# Fitting a minibinder to a helical face of an outer membrane protein chaperone

How can a small protein cover a surface that is oily in places and charged or polar in between? This site on an outer membrane protein chaperone poses that problem. Its helices display leucines and a phenylalanine among arginines, lysines, glutamates and amides. Burying the nonpolar groups is favorable, but any polar group stripped of water along the way needs a new partner. Every structure and every effect on binding described here comes from a computer model's assessment of the interface, and none is measured.

Target sequence: MKRHACWLIAAVLLSASAWAADMKIGFVDTDRILRESAPAQRAGKKLEKEFESRRQELQRLSAQGKNLQAQMDKPGVSENDRKAKERDLIRLNQDFQRMQRELNEDLNARRNEELAGIQERVNSAIQQIASGEKYDLILQEAAWRNPRIDITDKVLRLLSDK

Starting binder sequence: MFELYSRLEDAMEESLDEGATASEAAAILQELVDEAGSSPEAENMRDYFYNMFLIKRAIRENR

The predicted pose of the binder on its target:
């Protein structure tokens, strides 16, 4: 009786231990990867270069508009001159706002295209690590995680090889 | 509108220099839009400078 009870307790404990050790979970901070990865940095530099001339033209239009406003506000400007400058300012403001809207729309579209390409590479890197290291689940969101399960740096290193 | 553009650009550059978070930069840009009076045009400017902040911050963090 007593010897059988000792064996039964030991068997239950061994079964529980084996069952509890089966799952390997990882965590990935995707936002950090999209900010800090080599592909993200290359995309950022590419976008900055692609939009630089349009940014400079918008800056030029803004400076011109401020100059026109200052000229209209000076003491002693004639009524005819002020009205002519006001018409010019209205036209300039319409051109400025059209250019600003188009630039923002194009920047958004291009940024989304680049992010989609980066996301594909991130997903591929995560799958490669998960397969190679036998992960059962990789989470993207958690209220808290132990740093031990965080593979973000490993993903970043894998992405930096290209 | 040209005044708002200049103020938003300055706020973006200051946020980059101070190492502001995305949340902090967004709040500063929104405050300027609220002061000027919200409009579709002002909101487009805010969005533009927020996107530029994110791009430029990513470039700077890897220097």

The 63-residue binder meets the target mainly through its first and third helices. Each mutant is compared with the parent sequence, meaning the best design so far, and a change is carried forward only if it ranks higher.

## 1. Asp47Leu

Asp47Leu ranks lower than the parent sequence. Both side chains sit on helix 3 and only graze target Asn104, but the mutant loses a backbone hydrogen bond between binder Asn44 and that residue. Leucine probably finds too little nonpolar surface here to be useful.

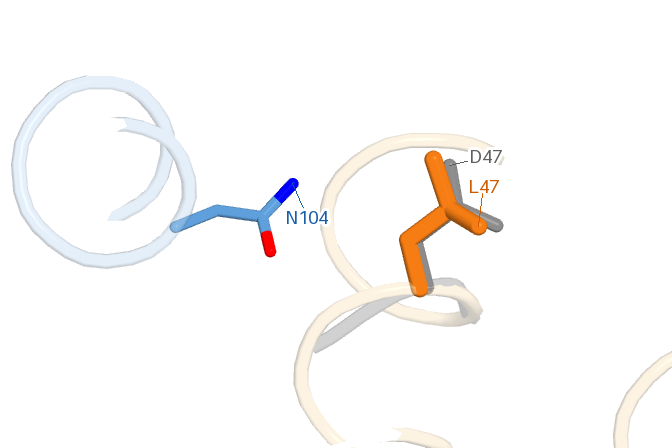
Asp47Leu beside target Asn104, with the old side chain in gray, the new one in orange and the target in blue. The close-ups each come from a single predicted structure, whose polar contacts are dashed; the text goes by what most predictions agree on, which may be fewer bonds.

## 2. Tyr5Thr

Tyr5Thr makes a poorer predicted binder. The tyrosine extends from helix 1 to lie against target Leu58, Ser62 and Phe96, whereas the threonine mutant cannot be placed reliably on the target. Threonine is likely too short to cover this largely hydrophobic patch.

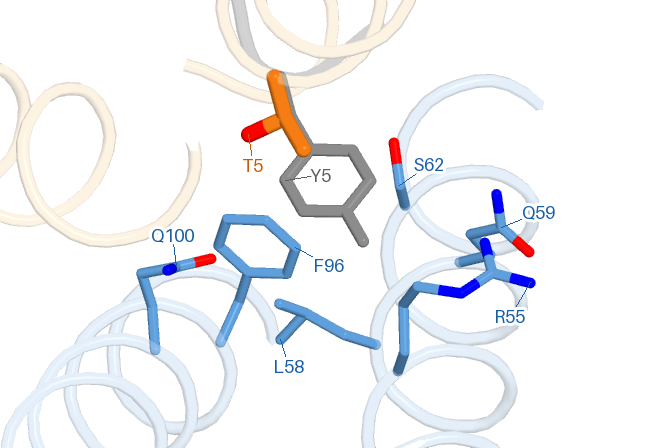
Tyr5Thr with target residues including Leu58, Ser62 and Phe96.

## 3. Asn44Ser

Asn44Ser ranks about level with the parent sequence, so asparagine stays. On helix 3, Asn44 has a backbone hydrogen bond to target Asn104, while serine makes both backbone and side-chain hydrogen bonds with target Gln100 and Asn104. Elsewhere, binder Phe2 loses touch with target Leu89. The richer network brings no net gain in this mutant.

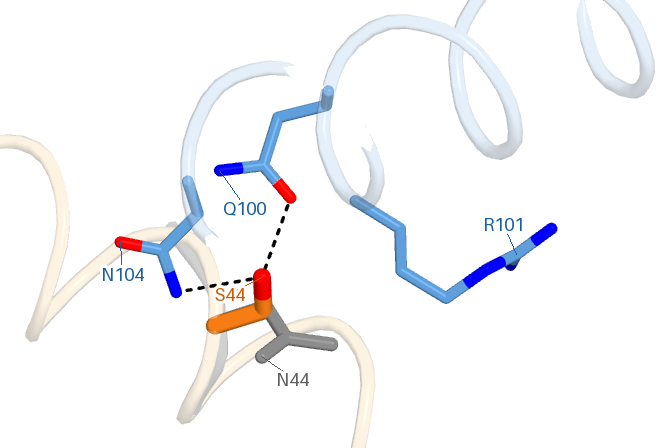
Asn44Ser near target Gln100, Arg101 and Asn104.

## 4. Tyr48Glu

Tyr48Glu is more likely to bind, by the model, and becomes the parent sequence. The helix 3 tyrosine rests on target Leu103, Asn104 and Leu107. Glutamate keeps the Leu103 contact and adds a salt bridge to target Arg55, a hydrogen bond to Gln100 and a backbone hydrogen bond to Asn104.

Packing shifts too: binder Met52 and Arg57 gain contacts, while Phe2, Tyr5 and Met45 give some up. Glutamate plausibly suits this mixed surface because its methylene groups can lie against leucine while its carboxylate reaches polar partners.

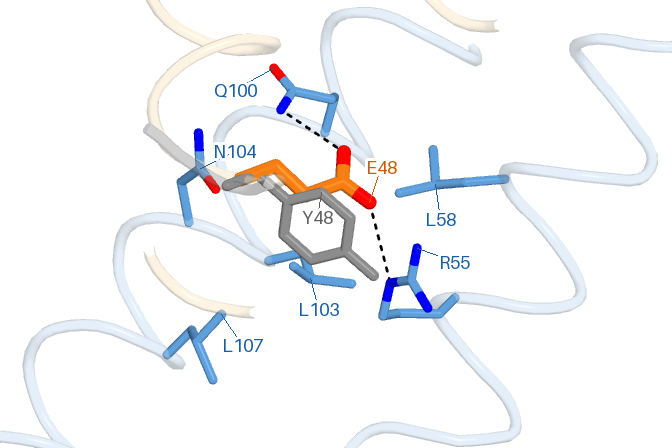
Tyr48Glu among target Arg55, Gln100, Leu103, Asn104 and Leu107.

## 5. Asn51Tyr

With Asn51Tyr, the design ranks lower. Either residue reaches from helix 3 to target Leu107 and Arg111, but only asparagine hydrogen bonds to target Asn108. Binder Arg57 also stops packing against target Arg35. The ring appears to sacrifice a well-matched amide pairing without finding a new partner.

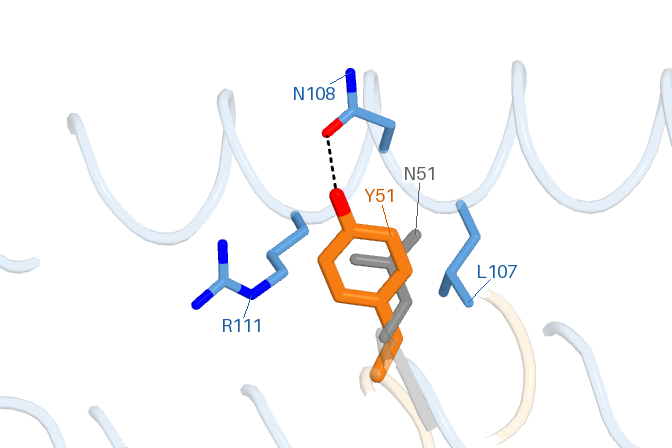
Asn51Tyr facing target Leu107, Asn108 and Arg111.

## 6. Ser6Gln

Ser6Gln leaves the ranking essentially unchanged and is not kept. Both residues hydrogen bond from helix 1 to target Lys66, suggesting that either length of polar side chain will serve. Nearby, binder Tyr5 regains target Leu58, while binder Met1 comes away from target Phe96 and Gln97.

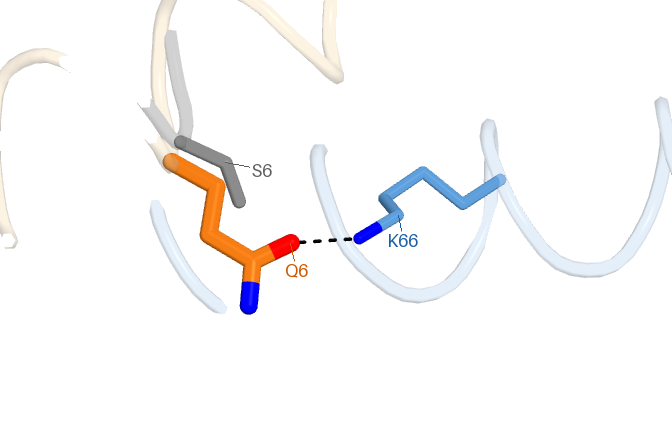
Ser6Gln next to target Lys66.

## 7. Ala58Glu

By the model, Ala58Glu is less likely to bind. Alanine, late in helix 3, lightly brushes target Arg35, Ala40 and Gln41. Glutamate also skims target Leu34 and Gly44 but forms no salt bridge with Arg35, so it may lose water without compensation. Farther off, target Gln100 gains packing from binder Met45 and loses its backbone hydrogen bond with binder Asn44.

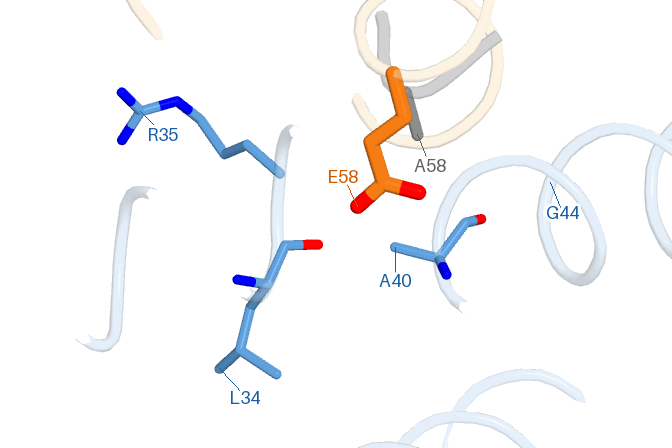
Ala58Glu with target Leu34, Arg35, Ala40 and Gly44.

## 8. Glu61Gln

Glu61Gln is neither a better nor a poorer predicted binder. In the C-terminal loop, glutamate packs against target Gln41 and hydrogen bonds to it, whereas glutamine hardly reaches it. Binder Tyr5 picks up target Leu58. Either that compensates, or the loop's hydrogen bond contributes little.

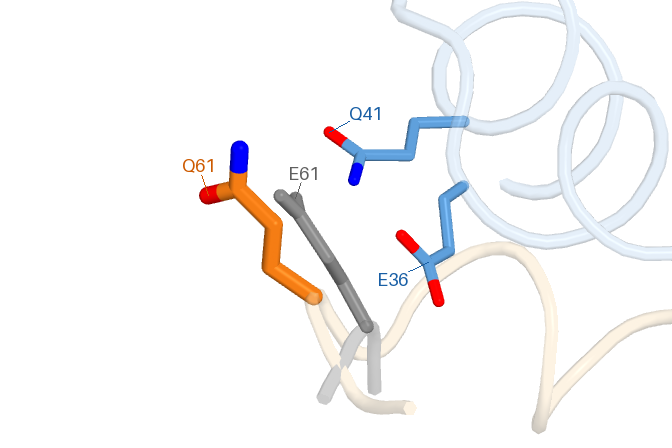
Glu61Gln near target Glu36 and Gln41.

## 9. Asp47Gln

Asp47Gln ranks higher and joins Glu48 in the parent sequence. Aspartate makes only glancing contact with target Asn104, and glutamine does the same with Asn104 and Asn108, while binder Tyr5 recovers its packing on target Leu58. These contacts do not clearly explain the gain.

A neutral amide may suit the target's asparagines while removing a negative charge beside binder Glu48. Leucine's lower rank suggests that polarity matters here, although its parent still had Tyr48.

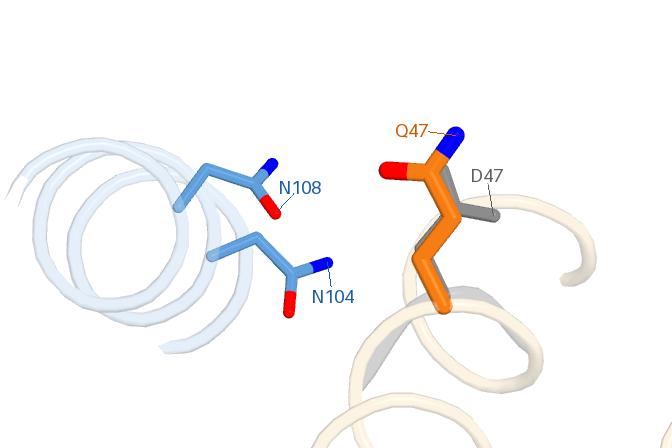
Asp47Gln alongside target Asn104 and Asn108.

## 10. Glu48Arg

Glu48Arg is a far poorer predicted binder. The binder's glutamate pairs with target Arg55 and engages Gln100, Leu103 and Asn104; with arginine, the model finds no dependable arrangement of the complex. Reversing the charge presumably turns attraction to Arg55 into repulsion.

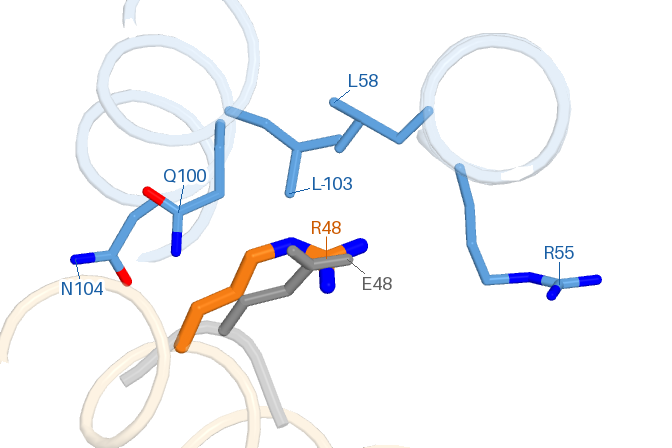
Glu48Arg with target Arg55, Leu58, Gln100, Leu103 and Asn104.

## 11. Asn44Ser

On a parent sequence that now carries Gln47 and Glu48, Asn44Ser ranks far higher and is carried forward. Asparagine offers a backbone hydrogen bond to target Gln100. Serine preserves it and adds side-chain hydrogen bonds to target Gln100 and Asn104, while binder Phe2 regains target Leu92.

The same change made no difference in mutant 3, despite similar hydrogen bonds. Binder positions 47 and 48 lie about a helical turn from 44, so their new side chains may help serine complete a shared polar network. Which of them matters more is not isolated.

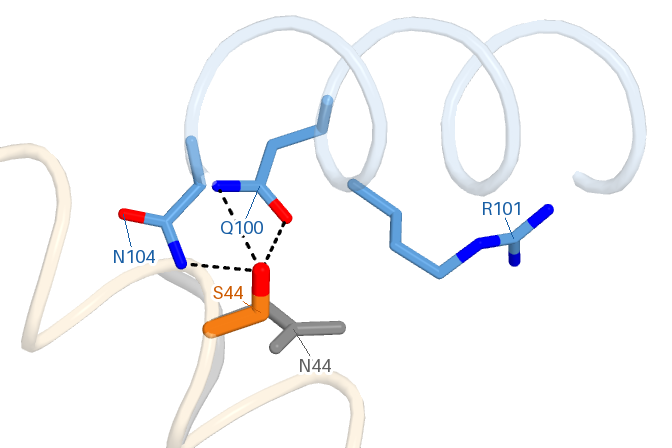
Asn44Ser against target Gln100, Arg101 and Asn104.

## 12. Ile59Ala

The ranking holds steady with Ile59Ala, and isoleucine remains. Near the end of helix 3, isoleucine covers target Gly44, Lys45 and Glu48. Alanine no longer reaches the target's Glu48, but binder Ile55 and Lys56 now pack against it, which may make up for the missing bulk.

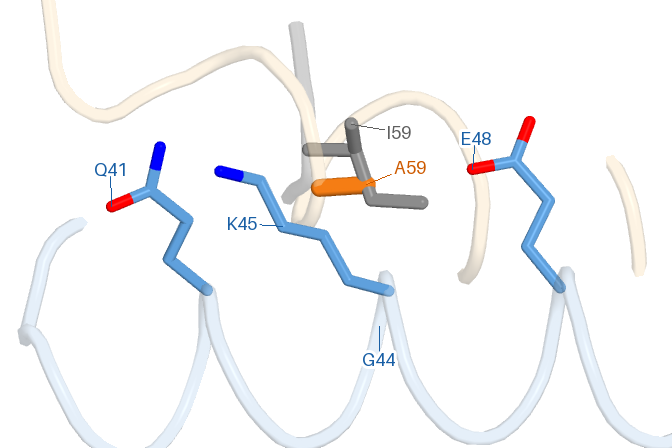
Ile59Ala opposite target Gln41, Gly44, Lys45 and Glu48.

## 13. Glu9Arg

The Glu9Arg mutant ranks lower. From helix 1, glutamate forms a salt bridge with target Arg55 and both packs against and hydrogen bonds to target Gln59. The mutant docks differently, with its arginine against target Gln100. As at binder position 48, a positive charge seems poorly suited to the surroundings of Arg55.

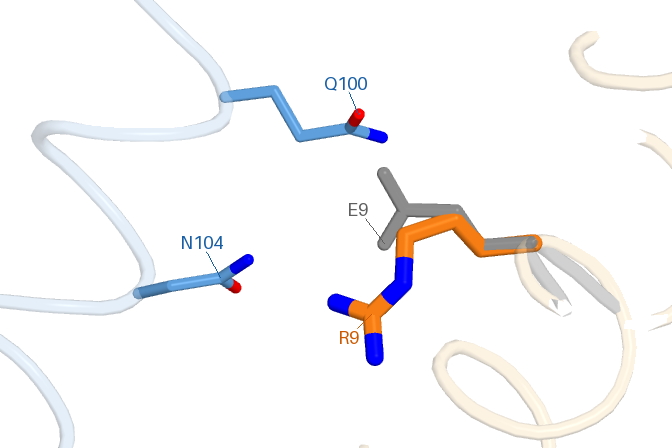
Glu9Arg near target Gln100 and Asn104, with the old binder laid onto the new pose.

## 14. Phe2Met

Phe2Met is much less likely to bind, by the model. At the start of helix 1, phenylalanine nestles among target Ser62, Gly65, Lys66, Leu92, Asn93 and Phe96, with a backbone hydrogen bond to Ser62. The mutant binder sits differently, placing methionine on target Leu107 and Arg111. A broad, rigid ring apparently anchors the helix in a way that this flexible hydrophobic chain cannot.

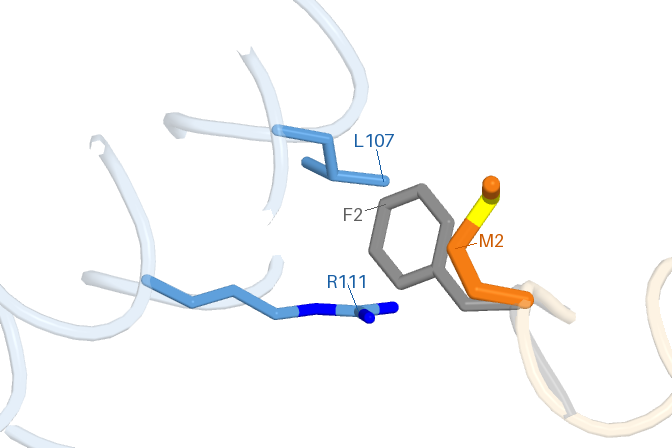
Phe2Met by target Leu107 and Arg111, with the old binder superimposed on the new pose.

## 15. Ser44His

Ser44His ranks far below the parent sequence. Serine's hydrogen bonds to target Gln100 and Asn104 give way to simple packing on Gln100, and binder Leu54 loses target Arg111. Histidine can form hydrogen bonds, but its ring is probably too large to adopt the geometry needed here.

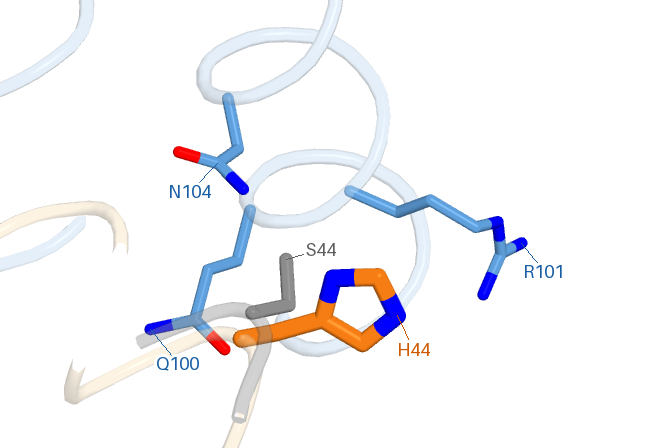
Ser44His with target Gln100, Arg101 and Asn104.

## 16. Glu48Asp

Glu48Asp yields a much poorer predicted binder. Aspartate retains the salt bridge to target Arg55 and the backbone hydrogen bond to Asn104, against which it now packs. However, it loses the hydrogen bond to target Gln100 and the contact with Leu103, and binder Asn51 parts from target Leu107. Charge alone seems insufficient: glutamate's extra methylene likely lets it reach its partners simultaneously.

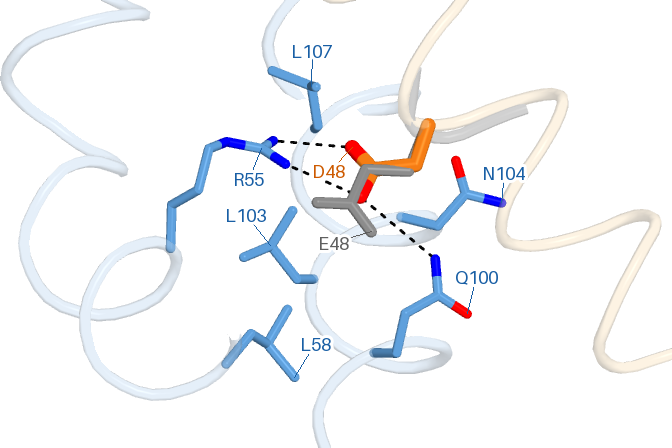
Glu48Asp among target Arg55, Gln100, Leu103, Asn104 and Leu107.

## 17. Ala58Val

Ala58Val is about as likely to bind as the parent sequence, by the model, and is not kept. Valine packs against target Arg35, Ala40 and Gln41, which alanine only grazes. Target Arg35 also gains a salt bridge with binder Glu61 and a hydrogen bond from binder Asn62 to its backbone. The added contacts do not explain the unchanged rank.

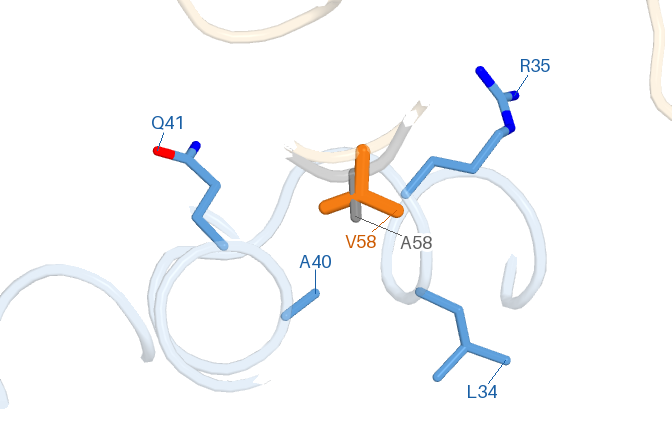
Ala58Val beside target Leu34, Arg35, Ala40 and Gln41.

## What this target wants from a binder

The best design is mutant 11, which combines Asn44Ser, Asp47Gln and Tyr48Glu. It ranks far higher than the start, and its interface is predicted with confidence.

Final binder sequence: MFELYSRLEDAMEESLDEGATASEAAAILQELVDEAGSSPEAESMRQEFYNMFLIKRAIRENR

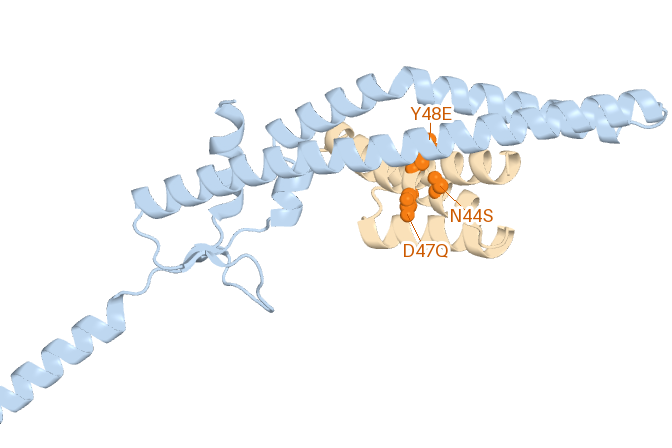
The whole final complex, with the target in pale blue, the binder in pale orange and the side chains that differ from the start as orange spheres.

On helix 1, the predictions favor aromatic rings at binder positions 2 and 5, packed around target Phe96, and glutamate at position 9, facing target Arg55. Position 6 accepts serine or glutamine as a partner for target Lys66.

On helix 3, they favor polar side chains of closely matched size. Binder Glu48 has the charge for target Arg55 and the reach for Gln100 and Leu103. In the company of Gln47 and Glu48, a small serine at position 44 is preferred, linking target Gln100 and Asn104. Neutral amides suit positions 47 and 51, which in the final complex hydrogen bond to target Asn104 and Asn108, respectively. The binder's C-terminal end is more forgiving, tolerating valine at 58, alanine at 59 or glutamine at 61.

The predictions argue against arginine at binder position 9 or 48, shortening Glu48, and giving up the rings at 2 and 5. They also disfavor bulky rings at 44 and 51, leucine at 47 and an unpaired carboxylate at 58. Extra contacts do not guarantee a better predicted binder, and a change that is neutral on one parent sequence can matter greatly once its neighbors differ.